Engineer: The target is the head-tail connector protein from Limosilactobacillus, or possibly one domain of it: MKEGLEMATIDEDLASFKAALVLDYITDDDSQLIKGYITTAQSYVQNAVDPAADLTKYPQYRFAYLMLAESWYLNRDVDMEKTPYQVLSCIQQLRGFIGVKP

The starting design is a 91-residue minibinder: SELEEKKAELRRLAAELRALSLKYFDVDPTDEEEEELKEAGDKFFSAMAILMNMPQDPEVARILAEAFRVNRLFEETMERIEERKEARAAQ

The two are predicted to dock like this:
Amino acid sequence: MKEGLEMATIDEDLASFKAALVLDYITDDDSQLIKGYITTAQSYVQNAVDPAADLTKYPQYRFAYLMLAESWYLNRDVDMEKTPYQVLSCIQQLRGFIGVKP
Amino acid sequence: SELEEKKAELRRLAAELRALSLKYFDVDPTDEEEEELKEAGDKFFSAMAILMNMPQDPEVARILAEAFRVNRLFEETMERIEERKEARAAQ
Repeated sequence: MKEGLEMATIDEDLASFKAALVLDYITDDDSQLIKGYITTAQSYVQNAVDPAADLTKYPQYRFAYLMLAESWYLNRDVDMEKTPYQVLSCIQQLRGFIGVKP
Repeated sequence: SELEEKKAELRRLAAELRALSLKYFDVDPTDEEEEELKEAGDKFFSAMAILMNMPQDPEVARILAEAFRVNRLFEETMERIEERKEARAAQ
């Protein structure tokens, strides 16, 4: 068993997502949709930074994928792409932490 | 303690970002002023990320809830700045 930081579970991420949006009315159907966005956002941020790097030790990773998932959820019914500035900021910070040049 | 330091740091950065976001909500920043706003945002997001990954108690929850409101204000301000730039470019 590893000592130290553990990656957040999908249920912990869902709870944090709901708290960030102050959404007490999310249905079970929406919960499954949100989990899908979170999982996909994790992969998106990982690949945007470095597919091979361990990002789980940086708090910016979890923040970035949660905020990206939030953006996709809020904009799921519009035909408009948005990558929030805070997500781009954290992607750049993560690249800096692992030594990836811009 | 480290937790109390991170609470205080996020509150300070949130107050700064809120003030800058309100300042440029309807007023166009210069390039230098816009960079100041973005830099304040970058510091604020780092502080949010850190506190989100620390032990959660009712005070942390209150601080984060306010920080999320500031984040939404900042997002809206940045979007309005960009929209005004696009409107000027279209003239």

How does it sit?

Analyst: These structures and effects come from prediction, with no binding measurements behind them. On binder helix 2, F45, M48, A49 and M52 gather around target F63, with A49 and N53 against target P59. Binder S46 hydrogen-bonds to target Q60, and D42 to target Y85 and S89. On helix 3, F68 rests on target A20 and M67, R72 forms a salt bridge with target E70, and E75 hydrogen-bonds to target Q86.

Engineer: What does A49L do?

Analyst: It is predicted to diminish binding sharply. The alanine fits against target P59, Q60 and F63, whereas the leucine variant has no reliable placement. The extra bulk may crowd this arrangement.

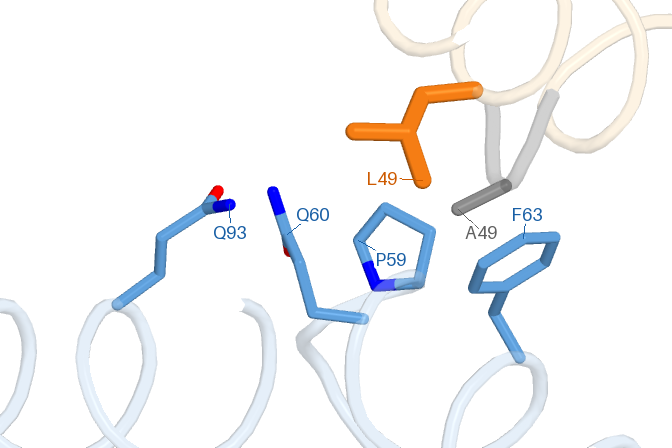
A49L beside target P59, Q60 and F63, with the old side chain gray, the new one orange and target residues blue. These views use one predicted model apiece and draw its polar contacts as dashes; some don't hold up in repeat predictions, and the text doesn't count them.

Engineer: And F68M?

Analyst: Predicted binding is essentially unchanged. Methionine keeps target M67 and trades A20 for L21, so a flexible hydrophobic side chain seems adequate here. The parent sequence keeps F68.

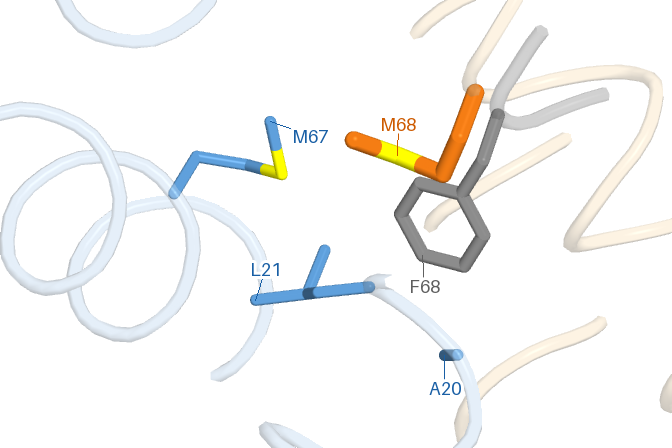
F68M with target A20, L21 and M67.

Engineer: What about A49D with F68Y?

Analyst: Predicted binding is much weaker, and the complex becomes uncertain. Aspartate brings a charge toward target P59 and F63, and tyrosine a hydroxyl toward A20 and M67. Either could be costly on a nonpolar surface.

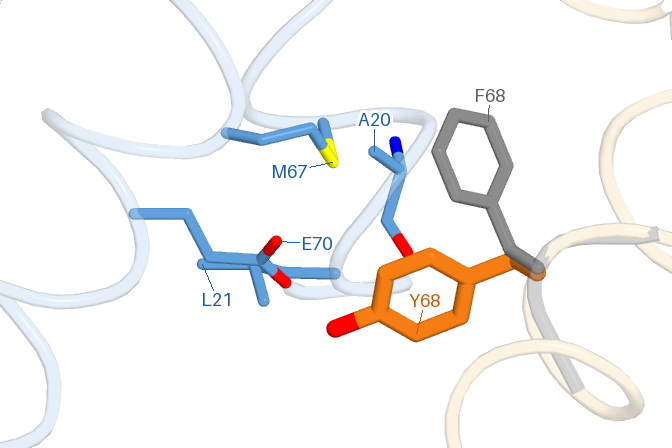
F68Y, overlaid on the parent's pose, with target A20, L21, M67 and E70.

Engineer: S46A together with R72Y?

Analyst: Predicted binding is reduced, with no dependable pose. Alanine cannot make serine's hydrogen bond to target Q60, and tyrosine cannot form a salt bridge with target E70. Their effects can't be separated.

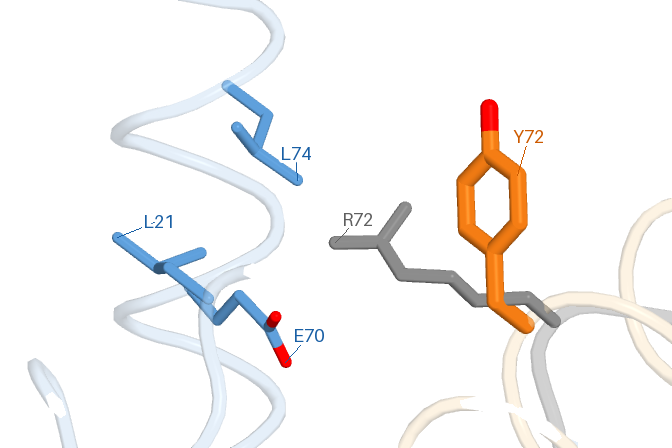
R72Y with target L21, E70 and L74.

Engineer: How does S46D fare alone?

Analyst: It is predicted to diminish binding, and the docking is unresolved. Serine's hydroxyl bonds to target Q60, and a larger, charged group that cannot donate a hydrogen bond may be a poor substitute.

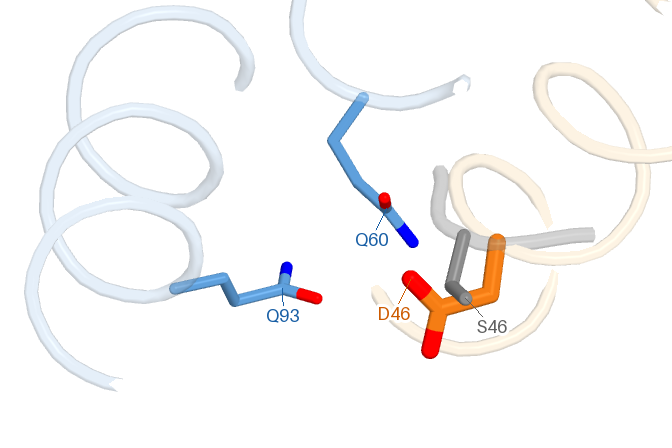
S46D with target Q60 and Q93.

Engineer: What happens with A49F?

Analyst: Predicted binding is greatly reduced, and no convincing complex emerges. In this parent sequence, the space by target P59, Q60 and F63 probably cannot take a ring.

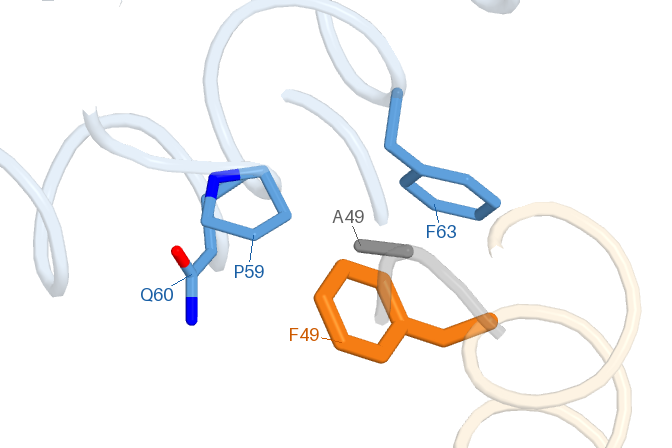
A49F with target P59, Q60 and F63.

Engineer: M52Y combined with F68M?

Analyst: Predicted binding holds about steady. Tyrosine keeps target F63, adds L66 and S16, and hydrogen-bonds to the S16 backbone, while binder N53 bonds to the target P59 backbone. But M68 touches only target M67, and binder D42 loses its bond to target Y85. The changes may offset each other, and neither mutation is kept.

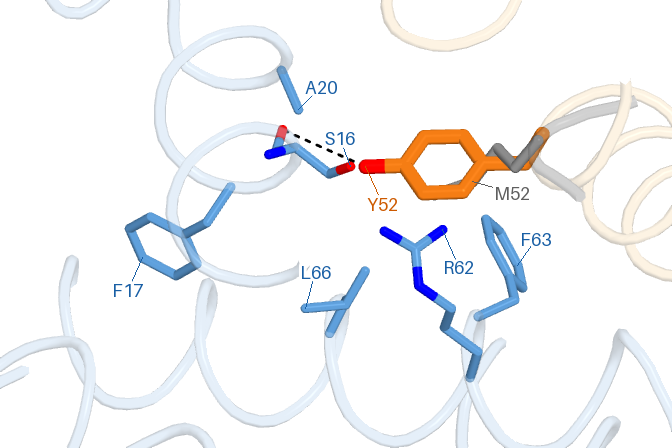
M52Y with target S16, F63 and L66.

Engineer: What about A49L, N53Q and N71S together?

Analyst: Predicted binding is stronger, and this becomes the parent sequence. The pose shifts. L49 lies on target P59 and Q60, and Q53 stays on P59. On helix 3, where asparagine only grazed target Q86, S71 nestles against target F63 and M67. Binder F45, M52 and A65 gain target C90, R62 and A19 respectively, while K38 leaves target Y85 and D42 loses both hydrogen bonds. Since A49L alone does badly, its companions may permit a seating that accommodates leucine, though neither is tested alone.

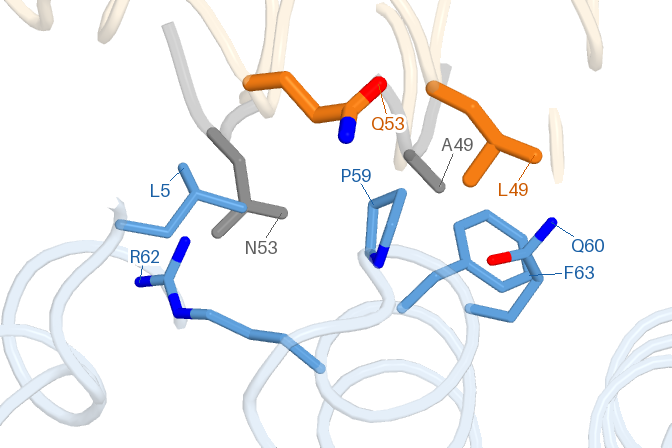
A49L and N53Q with target P59, Q60, R62 and F63.

Engineer: And D57E?

Analyst: Predicted binding is improved, so E57 is carried forward. Neither acid makes lasting target contact from this binder loop, so the contacts don't explain the gain.

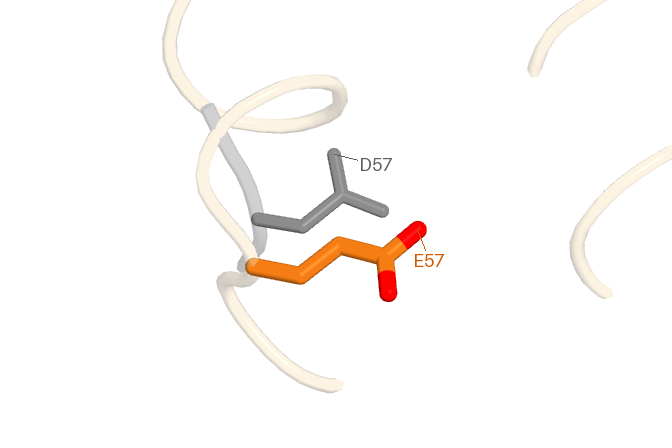
D57E, with no target residue near enough to draw.

Engineer: What does F68M do in this parent sequence?

Analyst: It is predicted to diminish binding severely, leaving the pose in doubt. The ring now spans target A20, F63, L66 and M67. The shifted interface seems to rely on that broad coverage, which would explain why methionine was tolerated only earlier.

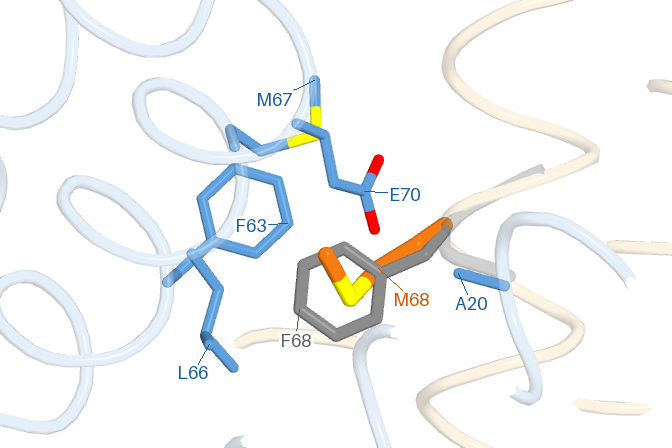
F68M with target A20, F63, L66 and M67.

Engineer: How about F45W?

Analyst: Predicted binding is far weaker, with no trustworthy placement. Phenylalanine sits against target F63 and C90, where tryptophan's double ring is probably too big.

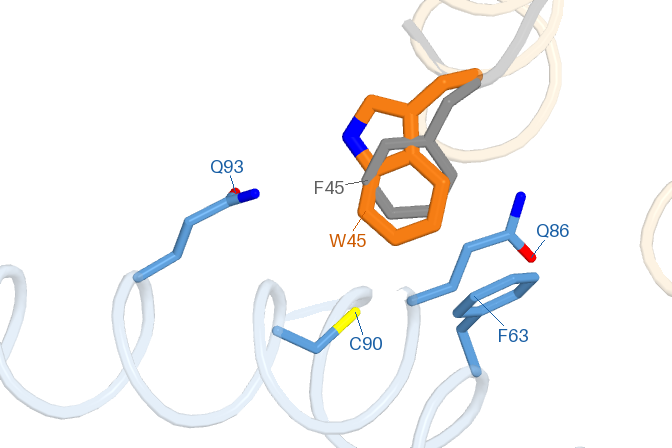
F45W with target F63, Q86 and C90.

Engineer: L49M?

Analyst: Predicted binding is about the same. Methionine keeps target P59 and Q60 and reaches F63, with small rearrangements around target Q86. Either hydrophobic chain appears to suit this pose, and L49 stays.

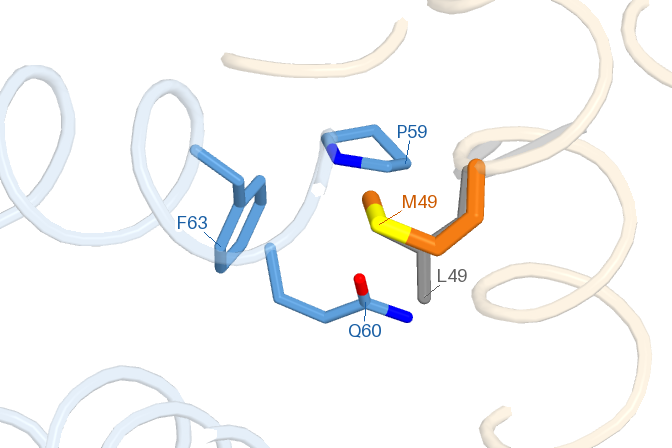
L49M with target P59, Q60 and F63.

Engineer: What comes of P55E?

Analyst: Predicted binding is greatly reduced. Neither residue holds a steady target contact, so the interface offers no explanation. Proline may help shape the binder's loop.

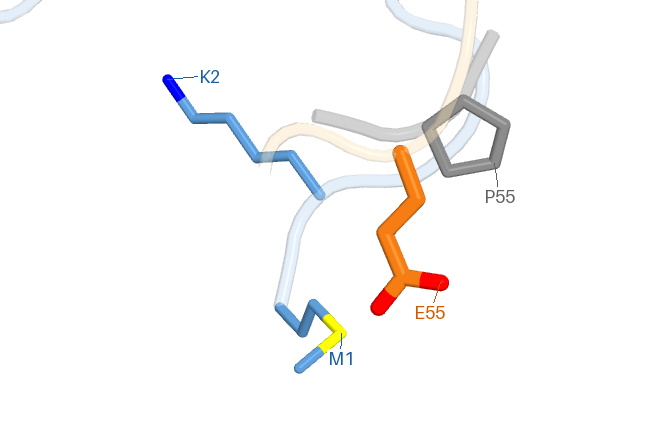
P55E with target M1 and K2.

Engineer: And P55S, R72K and E75G as a set?

Analyst: They are predicted to diminish binding heavily, and the binder has no clear position. In the parent sequence, R72 lies along target M67 and L74, and E75 bonds to the backbone of target Y85 and Q86. Lysine is shorter, glycine gives up those side-chain bonds and can loosen a helix, and the loop proline is gone. Any of these could contribute.

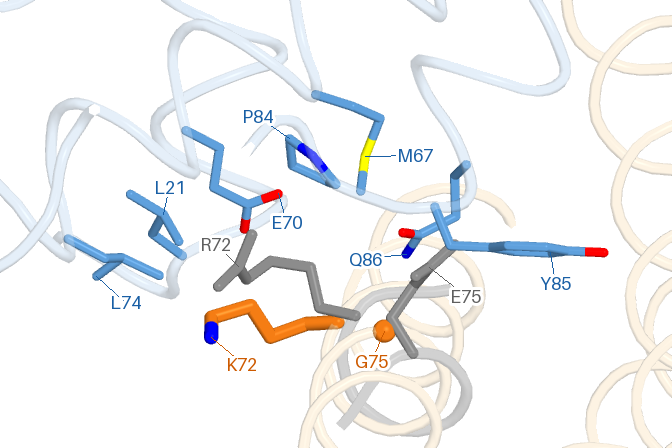
R72K and E75G with target M67, L74, Y85 and Q86.

Engineer: What does F45L give?

Analyst: It is predicted to boost binding greatly, and joins the parent sequence. Leucine keeps target F63 and C90 and adds Q86. Binder S71 gains a hydrogen bond to Q86, and binder F74 settles on target Y85 and Q86. A smaller hydrophobic side chain may let both helices sit more snugly.

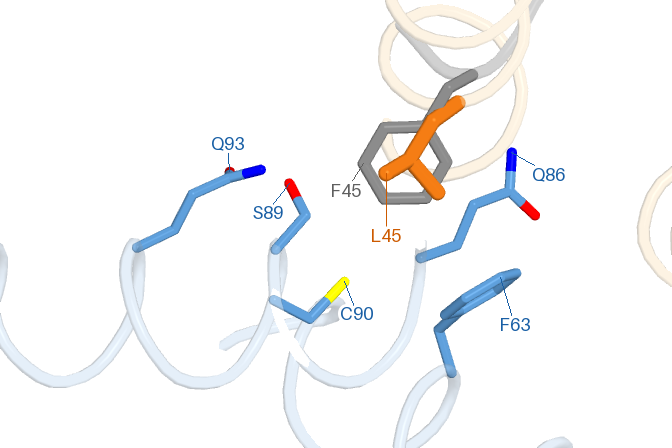
F45L with target F63, Q86 and C90.

Engineer: Then L45G, A65L and S71D?

Analyst: Predicted binding is much weaker. Glycine hardly reaches target F63 and Q86, L65 leaves target A19 and only brushes A20, and D71 keeps the Q86 bond but loses target M67. The pose moves, pulling binder F68 off target F63 and L66, and M52 off R62. New contacts with target Y85 apparently can't make up for the lost packing, though no single mutation can be blamed.

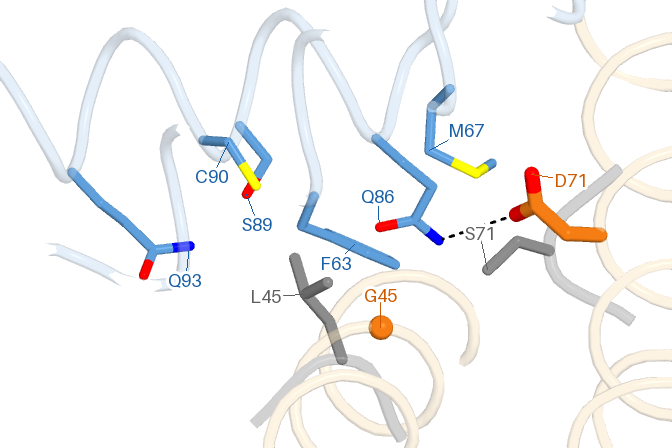
L45G and S71D with target F63, M67, Q86 and C90.

Engineer: M54A?

Analyst: Predicted binding is effectively unchanged. Neither side chain engages the target consistently from this loop, and the parent sequence keeps methionine.

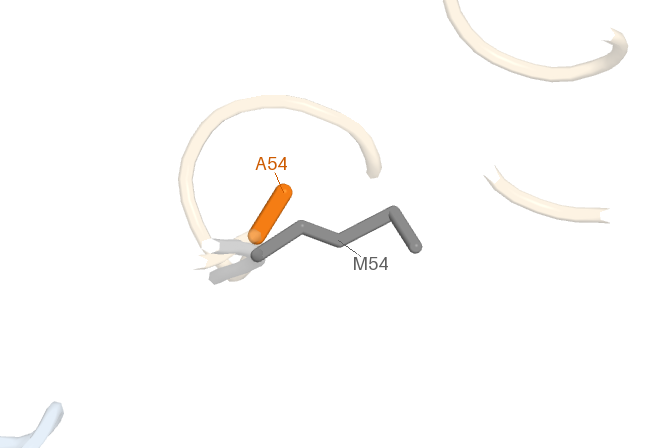
M54A, with no target residue within drawing range.

Engineer: How about A61D with E75N?

Analyst: Predicted binding is improved, and both are kept. Position 61, on helix 3, has no stable target contact either way. N75 preserves glutamate's bonds to the backbone of target Y85 and Q86 and adds one to the Q86 side chain, plausibly because an amide both donates and accepts. Binder M78 takes up packing on Y85 as position 75 lets go, and L45 leaves Q86. The credit can't be divided between the mutations.

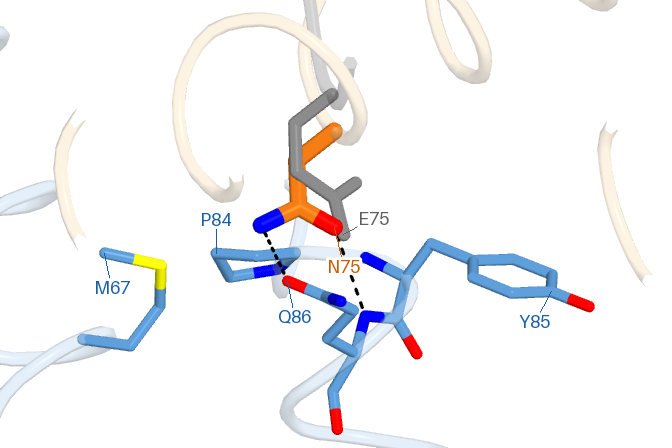
E75N with target P84, Y85 and Q86.

Engineer: And L45F, Q53N and N75E?

Analyst: Predicted binding is sharply reduced, with no well-defined complex. All three restore starting residues: a ring by target F63 and C90, a shorter amide by P59, and an acid by Q86. The loss fits the earlier preference for L45, but the other two may contribute.

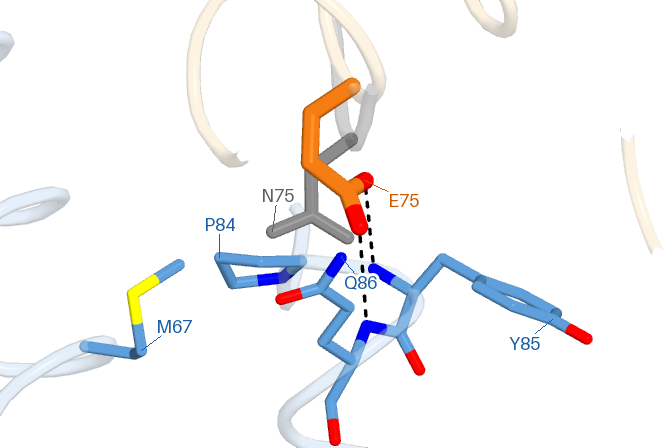
N75E with target P84, Y85 and Q86.

Engineer: Which design comes out best overall?

Analyst: The one carrying F45L, A49L, N53Q, D57E, A61D, N71S and E75N. Its interface is confidently modelled, and predicted binding is far stronger than at the start: SELEEKKAELRRLAAELRALSLKYFDVDPTDEEEEELKEAGDKFLSAMLILMQMPQEPEVDRILAEAFRVSRLFNETMERIEERKEARAAQ

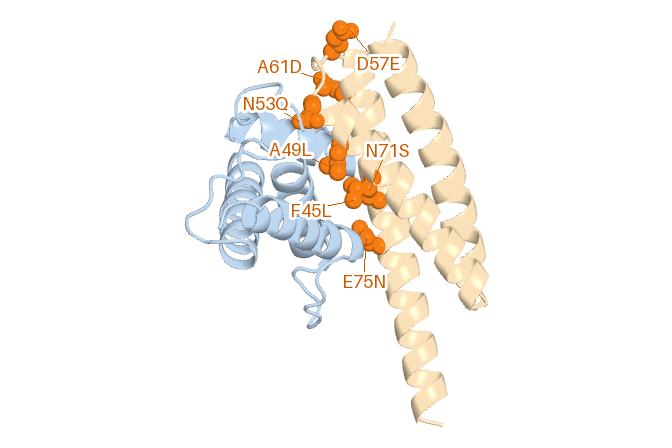
The whole final complex, target pale blue and binder pale orange, with side chains that differ from the start as orange spheres.

Engineer: So what does this target want from a binder?

Analyst: The predictions favor a close hydrophobic fit around target F63, supplied by binder L45, M48, L49, M52 and F68. Position 45 does best with leucine rather than a ring. In the shifted pose, 49 takes leucine or methionine, while 68 prefers phenylalanine.

Around that core, the favored design has Q53 on target P59, and small polar residues, S71 and N75, bonding to target Q86. Binder F74 and M78 cover target Y85, R72 pairs with target E70, and R69 bonds to the backbone of target A19 and A20. Several of these are never varied alone, so their individual worth is uncertain. In the binder's loop, the predictions favor P55 and E57 without steady target contact.

They argue against tryptophan at 45, aspartate at 46 or phenylalanine at 49 in the starting pose, and, less certainly, glycine at the interface or charge against the nonpolar patch. Mutations at 49 and 68 fare differently as their neighbors change, so each needs judging in its own parent sequence.